Side-chain swaps in a nanobody against a SiaC family protein

The target is a SiaC family regulatory phosphoprotein domain-containing protein from the Bacteroidota/Chlorobiota group.

Target sequence: MENLIIEGVKSTYFTPQVIFNAETGECSITGESYLEDTWDFYRPILGWLKQYAEEVKNPVTFTFDLTYYNTSSSKCFLDIVKQLKEYQDAGGSVVINWKHPEDDDDIREEAEDYKNFLNIDINIISY

Starting nanobody, numbered sequentially rather than by an antibody scheme: QVQLVESGGGLVQPGGSLRLSCAASGFTSSIYDAGWYRQAPGKQRELVARFFVWRKSTYADSVKGRFTISGDNAKNTVYLQMNSLKPEDTAVYYCNADQGFGEGFDDEYEYWGQGTQVTVSS

The predicted pose of the binder on its target:
């Protein structure tokens, strides 16, 4: 299957850079996420992960590297982590990294909330 | 078809309590978050409380300590417990809700109910 590569946008709305590598299973979402039609942006991302889990079935390393996001984006992140949990529960190998600026407790707390809600390990990385 | 139905409104004396319910039907997955908004005649709709399945709930300053929002995943229902009601709480209360990732997610992120009237009158 093909890689998923989406360049970030910084305009009246913000979308992150998306780099999903089908050969290595290395996936990242980097930057800022603030837009009105959030689901329309994240639907292909979730579709790609579903296809990868069904067809390729290789290890996935997923990194969230975000500096700002709204609540609608956070719901999409929850869906991503839930889908990764489902893959892991089905026998897949999943590593989730969540990066946050050291002075941003709200971004760190989000990952802790996902970890607790979904009962999945997330490597929380301060920088 | 996705539908939200509010219930539990009515007439109550100041200091009284009401429990609003918002029942969701037609969702293909669980409610991820839901909110209660209110609109008094001649005023703009305002957020009262939001429930999240993964985060702590949030409240408008005017209702903190008096109102509690909670969810029941098994019933796809969100509740607003309103205690120590005041005349200024009089409004039509609207529920909105959103579901997690699912096939057929439409162009709109959230669904709204038709509203339930709460009247606090001495």
């Amino acid at each position: 299957m093909e890689n998923l590569i989406i360049e970030g946008v910084k305009s009246t709305y913000f979308t992150p850079q998306v780099i999903f590598n089908a050969e290595t299973g290395e996936c990242s979402i980097t930057g800022e996420s603030y837009l009105e039609d959030t689901w329309d942006f994240y639907r292909p991302i979730l579709g790609w992960l579903k296809q990868y889990a069904e067809e390729v079935k290789n290890p996935v390393t997923f990194t969230f590297d975000l500096t700002y996001y709204n609540t609608s984006s956070s719901k999409c992140f929850l869906d991503i982590v839930k889908q990764l949990k489902e893959y892991q529960d089905a026998g897949g190998s999943v590593v989730i990294n969540w990066k946050h600026p050291e002075d941003d407790d709200d971004i760190r707390e989000e990952a802790e909330d996902y970890k607790n809600f979904l009962n999945i390990d997330i490597n929380i990385i301060s920088y | 078809q996705v539908q939200l139905v509010e219930s539990g409104g009515g007439l109550v004396q100041p200091g009284g309590s009401l429990r609003l319910s918002c029942a969701a039907s037609g969702f293909t997955s669980s409610i991820y978050d839901a909110g209660w908004y209110r609109q008094a005649p001649g005023k703009q709709r305002e957020l009262v409380a939001r429930f999240f399945v993964w985060r702590k709930s949030t409240y408008a300053d005017s209702v903190k300590g008096r109102f509690t929002i909670s969810g029941d995943n098994a019933k796809n229902t969100v509740y607003l417990q309103m205690n120590s009601l005041k005349p200024e709480d009089t409004a039509v209360y609207y529920c909105n809700a959103d579901q997690g990732f699912g096939e057929g997610f439409d162009d709109e992120y959230e669904y709204w109910g038709q509203g339930t009237q709460v009247t606090v009158s001495s």

Every structure and binding outcome here is a computer prediction from a model's assessment of the interface, not a measurement.

Round 1. The triple swap W54V/D107F/Y109R scores below the starting design, which remains the parent. In the parent, W54 of CDR2 lies against target K75, L78, Y114 and F117 and hydrogen-bonds to E110. In CDR3, Y109 rests on target W39, while D107 has no stable partner. The model cannot place the variant reliably. Valine probably fills too little of the space left by tryptophan, though the other swaps may contribute.

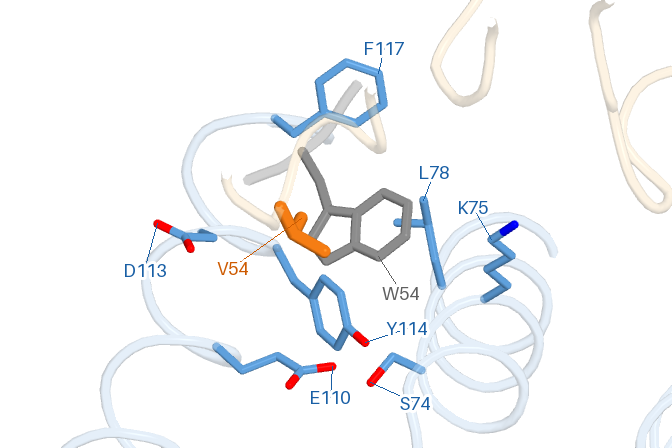
W54V near target K75, L78, E110, Y114 and F117, with the old side chain in gray, the new one in orange and target residues in blue. In every panel, a dashed line is a polar contact in that particular model; the discussion ignores those that don't recur across predictions.

Round 2. With Y32F/W54Y/E108D, the nanobody is far less likely to bind, by the model, and the parent stays. Its Y32, in CDR1, sits against target L78 and D79 and hydrogen-bonds to D79, while its E108, in CDR3, makes no lasting contact. No dependable binding arrangement emerges for the variant. The swaps look conservative, but phenylalanine lacks tyrosine's hydroxyl and tyrosine has a smaller ring system than tryptophan, so two anchors may be disturbed together.

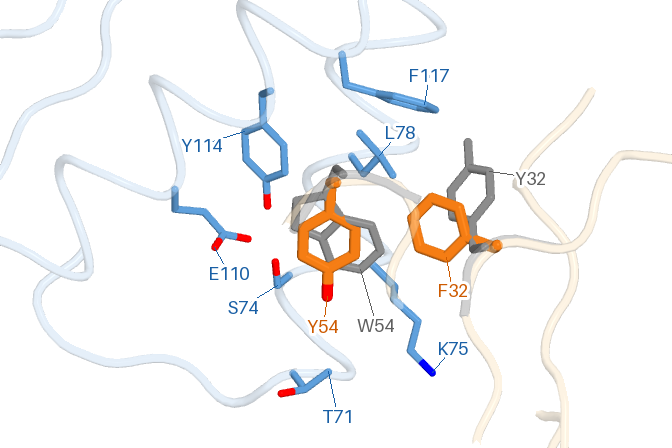
W54Y and Y32F, overlaid on the parent's pose, near target K75, L78, E110, Y114 and F117.

Round 3. D98E, in CDR3, is predicted to be advantageous, and the variant becomes the parent. Both aspartate and glutamate form a salt bridge with target K75. Since the charge and partner are unchanged, a reasonable inference is that glutamate's extra methylene lets the carboxylate meet the lysine with better geometry.

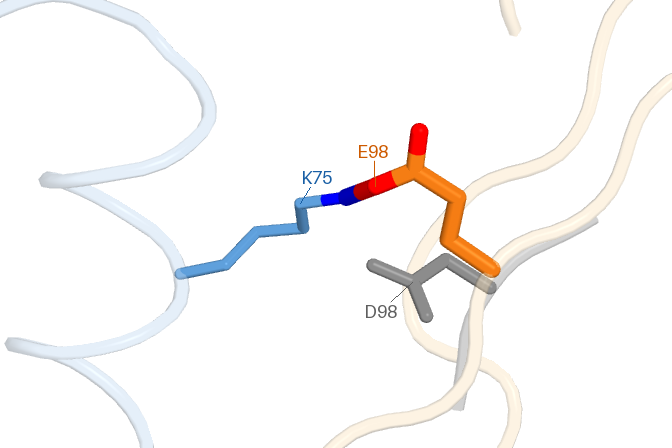
D98E beside target K75.

Round 4. E103D scores about level with the parent and is not kept. Binder E103, in CDR3, has no consistent contact, and the shorter aspartate only grazes target K50. Side-chain length seems to matter little for an acid at this edge of the interface.

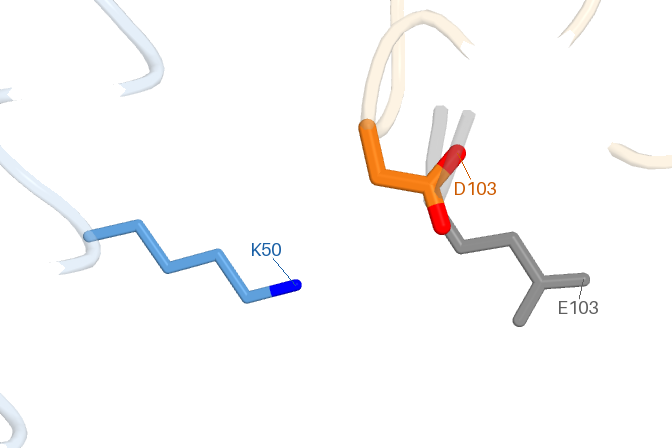
E103D near target K50, with the parent overlaid on the variant's pose.

Round 5. V53I/F101A/E108D is predicted to be severely damaging, so the parent stands. There, V53 of CDR2 leans on target F117, and F101 of CDR3 meets target W39 and L46 while its backbone hydrogen-bonds to D79. Binder E108 still has no regular partner. The variant's placement is too uncertain to read contacts from. Losing the phenyl ring could cost nonpolar packing in this parent, but the three swaps cannot be separated here.

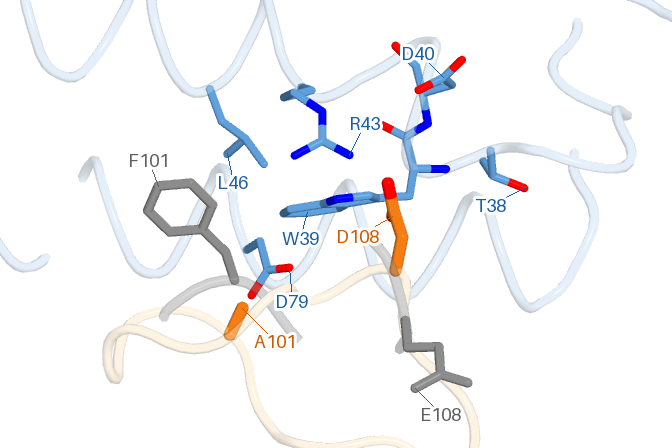
F101A and E108D, overlaid on the parent's pose, near target W39, R43, L46 and D79.

Round 6. The variant F52H/W54V/F105W scores far below the parent and is dropped. Binder F52, in CDR2, only brushes target T71, and F105, in CDR3, only brushes target W39 and R43. The model finds no convincing fit after the swaps. Binder W54 has much the broadest contacts of the three, making its loss the leading suspect, though not an isolated cause.

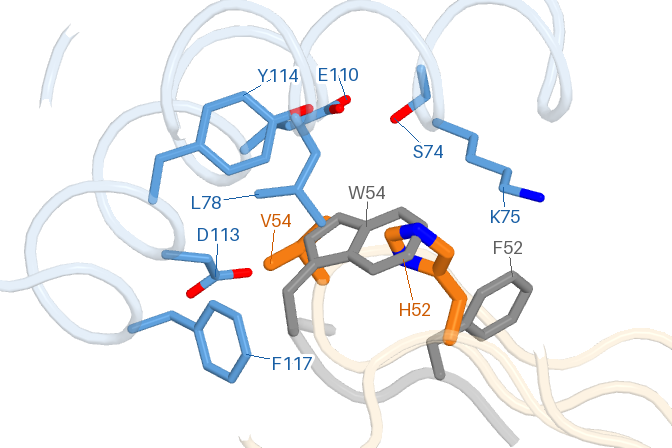
W54V and F52H with target S74, K75, L78, E110, Y114 and F117.

Round 7. V53P/E98D/E103D leaves the nanobody less likely to bind, by the model, and is not carried forward. Binder P53 still meets target F117, D98 still pairs with target K75, and D103 skims target K82. In CDR1, however, Y32 loses its packing against target K75 and L78 and its hydrogen bond to D79, while binder I31 moves onto L78. Undoing round 3 probably costs something, and the rigid proline may also alter how the loops sit.

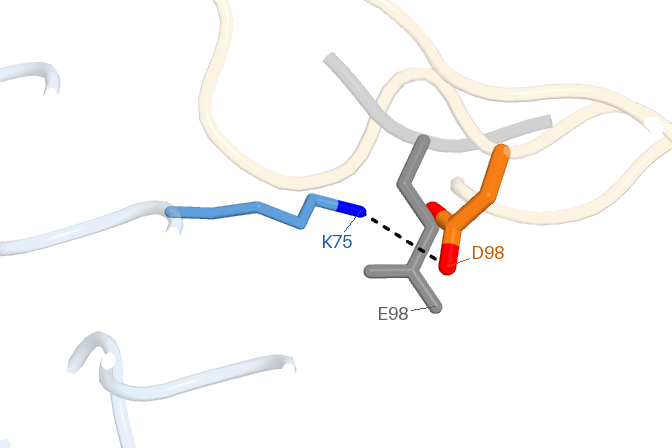
E98D beside target K75.

Round 8. On its own, W54Y is predicted to be highly damaging, and the parent is retained. Tryptophan spans target K75, L78, Y114 and F117 and donates a hydrogen bond to E110, whereas the tyrosine variant cannot be positioned with confidence. This single swap shows that an aromatic ring with a hydrogen-bond donor is not enough for the model. The site apparently suits the breadth of the indole and the position of its NH, which also fits the results for variants carrying valine.

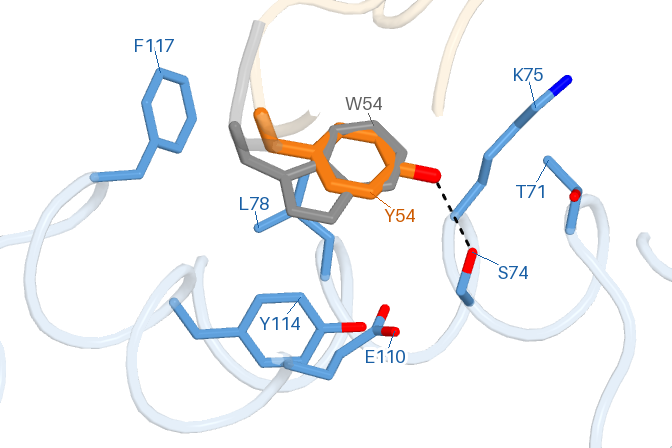
W54Y among target K75, L78, E110, Y114 and F117.

Round 9. S30T/F101E/D106S scores far below the parent, which stays in place. In CDR1, T30 loses the faint contact S30 has with target K82. In CDR3, E101 keeps none of F101's contacts with target W39, L46 and D79, while S106 presses on W39, which D106 only grazes. The binder shifts, bringing its F105 onto target L78 and D79 and taking its Y32 off them. Repulsion between the new glutamate and target D79 is a plausible cause, although that swap is not tested alone.

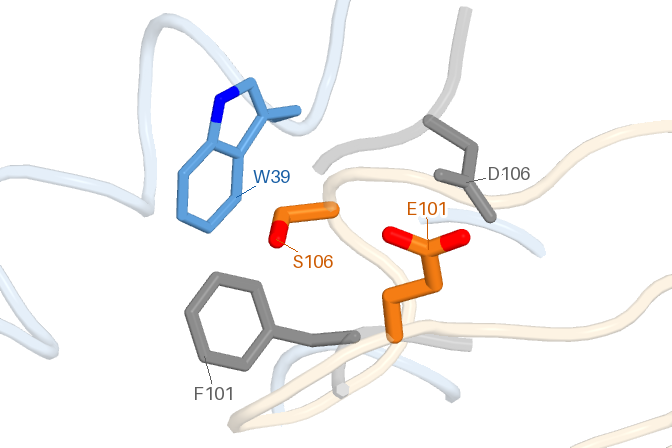
F101E and D106S near target W39, with the parent overlaid on the variant's pose.

Round 10. D33I/V53I/D106N scores above the parent and replaces it. In CDR1, D33 gives up a salt bridge to target K75, and I33 makes only light contact with T71 and K75. Binder I53 keeps the packing on target F117, and N106 stays at the fringe of target W39. Elsewhere, binder W54 gains contact with target S74, and the backbone of binder Q99 hydrogen-bonds to K75. With binder E98 already pairing with that lysine, the acid at 33 may be dispensable, but the gain belongs to the three swaps together.

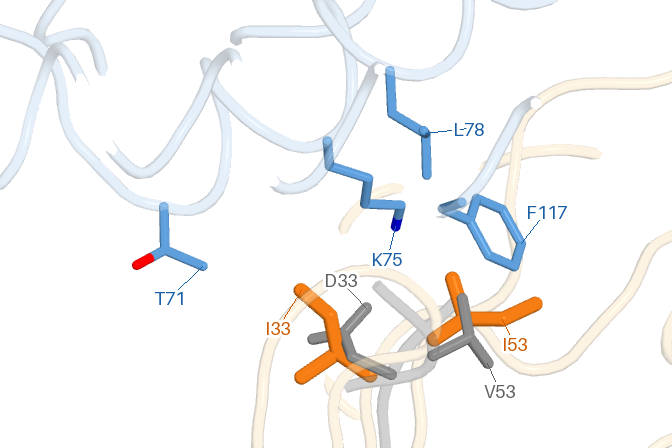
V53I and D33I with target T71, K75, L78 and F117.

Round 11. By the model, Y32F/I53L/N106S makes binding far less likely, and it is discarded. In the parent, Y32 lies along target K75, L78 and D79, I53 meets target F117, and N106 hardly reaches target W39. The variant has no trustworthy modelled arrangement. As in round 2, removing the tyrosine hydroxyl probably forfeits the hydrogen bond to D79, although leucine's different branching might also fit F117 poorly.

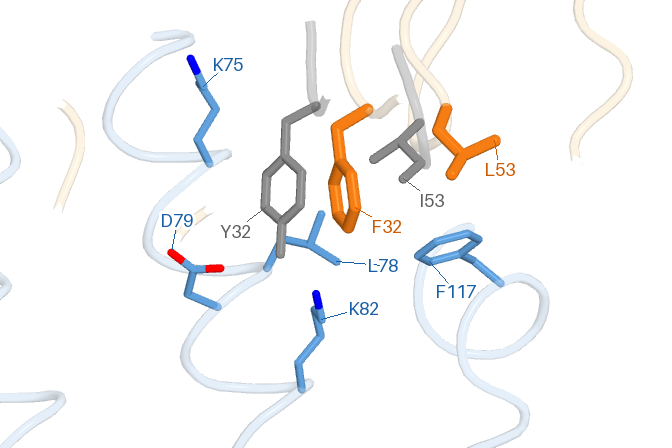
Y32F and I53L with target K75, L78, D79, K82 and F117.

Round 12. Y32N/I53L/E98M is predicted to be very damaging, leaving the parent unchanged. Again the model cannot settle on a placement. At binder position 32, asparagine is polar but probably too short to reproduce tyrosine's packing and its bond to target D79. At 98, uncharged methionine cannot keep the salt bridge to target K75. Either loss could matter, as could the leucine shared with round 11.

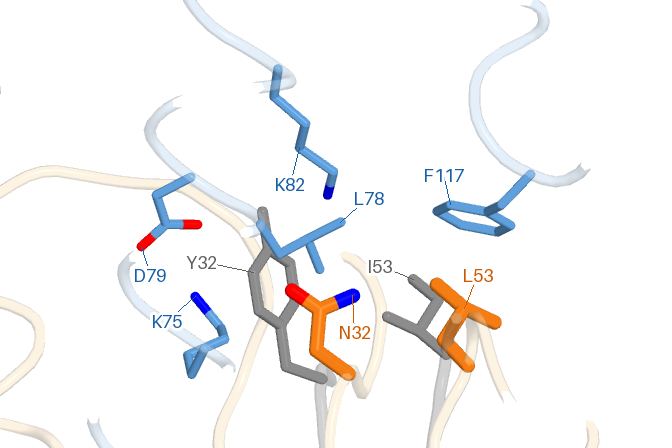
Y32N and I53L with target K75, L78, D79, K82 and F117.

Round 13. With F101A/G104D/E108D, the nanobody is more likely to bind, by the model, and this becomes the parent. Binder A101 loses the contacts with target L46 and C76 but keeps W39, D79 and the backbone hydrogen bond to D79. Binder D108 stays against W39, trading E108's hydrogen bond to that residue's backbone for a salt bridge with target K75. Position 104 has no steady partner before or after. Meanwhile binder I33 settles against K75, the backbone of binder E103 bonds to target K50, and binder F105 reaches target G47. Two of these swaps also appear in round 5, whose variant lacks only D33I, G104D and D106N. Their effect seems to depend on that context, perhaps through the shape of CDR3.

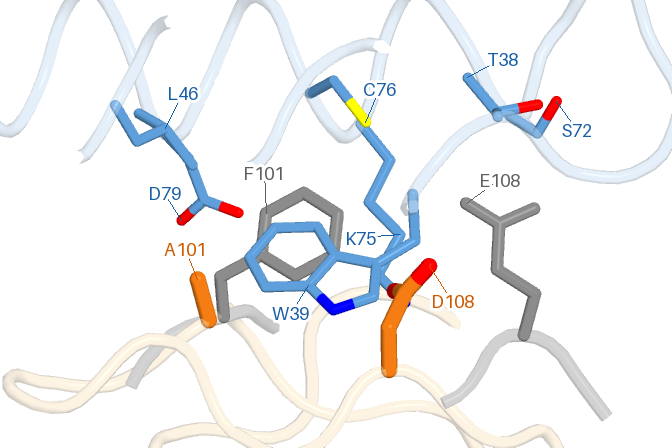
F101A and E108D with target W39, L46, K75, C76 and D79.

Round 14. F52Y is predicted to be tolerated, scoring about the same as the parent, and is not adopted. This CDR2 phenylalanine just reaches target T71, and tyrosine rests against it more fully. The closer contact brings no clear benefit, suggesting that it contributes little.

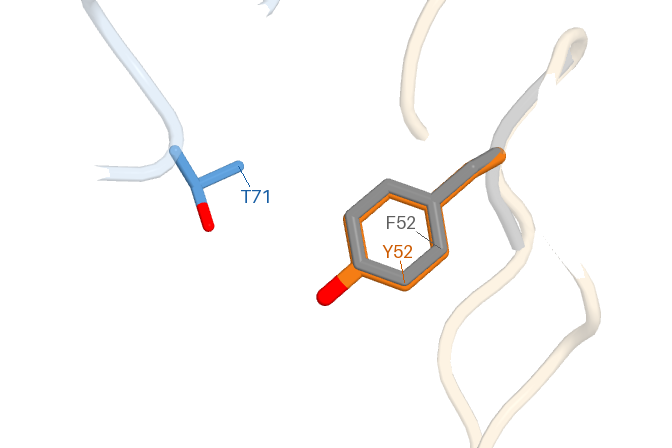
F52Y beside target T71.

Round 15. I33D/R55M/E98T scores far below the parent and is set aside. In the parent, R55 of CDR2 hydrogen-bonds to target S74 and forms a salt bridge with E110, while binder I33 and E98 both engage target K75. The variant yields no reliable complex. Methionine and threonine cannot form those salt bridges, and restoring the acid at 33 apparently does not compensate, though each swap's share is unknown.

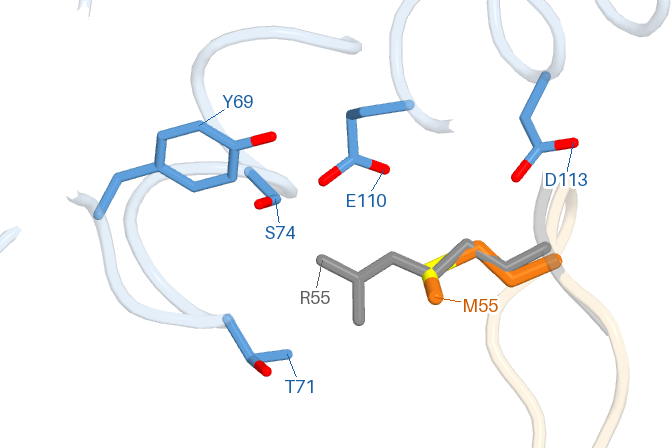
R55M, overlaid on the parent's pose, near target Y69, T71, S74, E110 and D113.

Round 16. Y32M/N106P/D108S is predicted to be strongly damaging, and the parent holds. Binder M32 still lies against target K75 and L78 but loses both packing and hydrogen bonding with D79. Binder S108 loses the salt bridge to K75 and only skims target W39, as position 106 does before and after. The two lost polar links offer a likely explanation, and proline may also constrain CDR3.

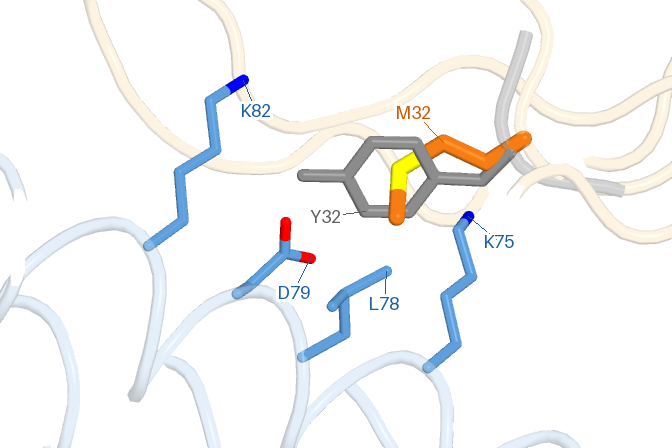
Y32M with target K75, L78, D79 and K82.

The best design is the parent from round 13. It carries D33I/V53I/D98E/F101A/G104D/D106N/E108D, scores far above the starting nanobody and has a confidently modelled interface.

Final sequence: QVQLVESGGGLVQPGGSLRLSCAASGFTSSIYIAGWYRQAPGKQRELVARFFIWRKSTYADSVKGRFTISGDNAKNTVYLQMNSLKPEDTAVYYCNAEQGAGEDFNDDYEYWGQGTQVTVSS

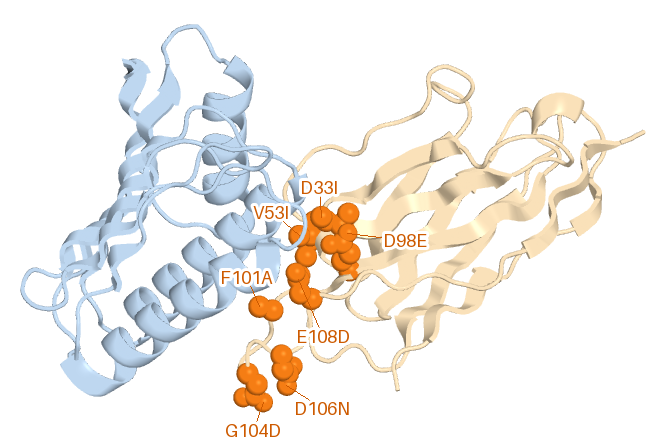
The whole final complex, with the target in pale blue, the binder in pale orange and side chains that differ from the start as orange spheres.

Against this largely helical site, the predictions favor tryptophan at binder position 54, covering target S74, K75, L78, Y114 and F117 and bonding to E110. They also favor tyrosine at 32 to reach target D79 and arginine at 55 to pair with E110, though that evidence comes from combined swaps. Target K75 is a hub, met by glutamate in preference to aspartate at binder position 98, together with binder D108, I33 and the backbone of Q99.

The favored design adds nonpolar packing, with binder I53 on target F117 and binder F105 across target W39, L46, G47, K50 and Q83. Binder position 101 keeps its backbone bond to D79 with phenylalanine or, in a suitable context, alanine, while conservative swaps at 52 and 103 make little difference. The predictions argue against shrinking W54, and against combinations that remove the hydroxyl at 32, put an acid at 101, or neutralize the charges at 55, 98 or 108.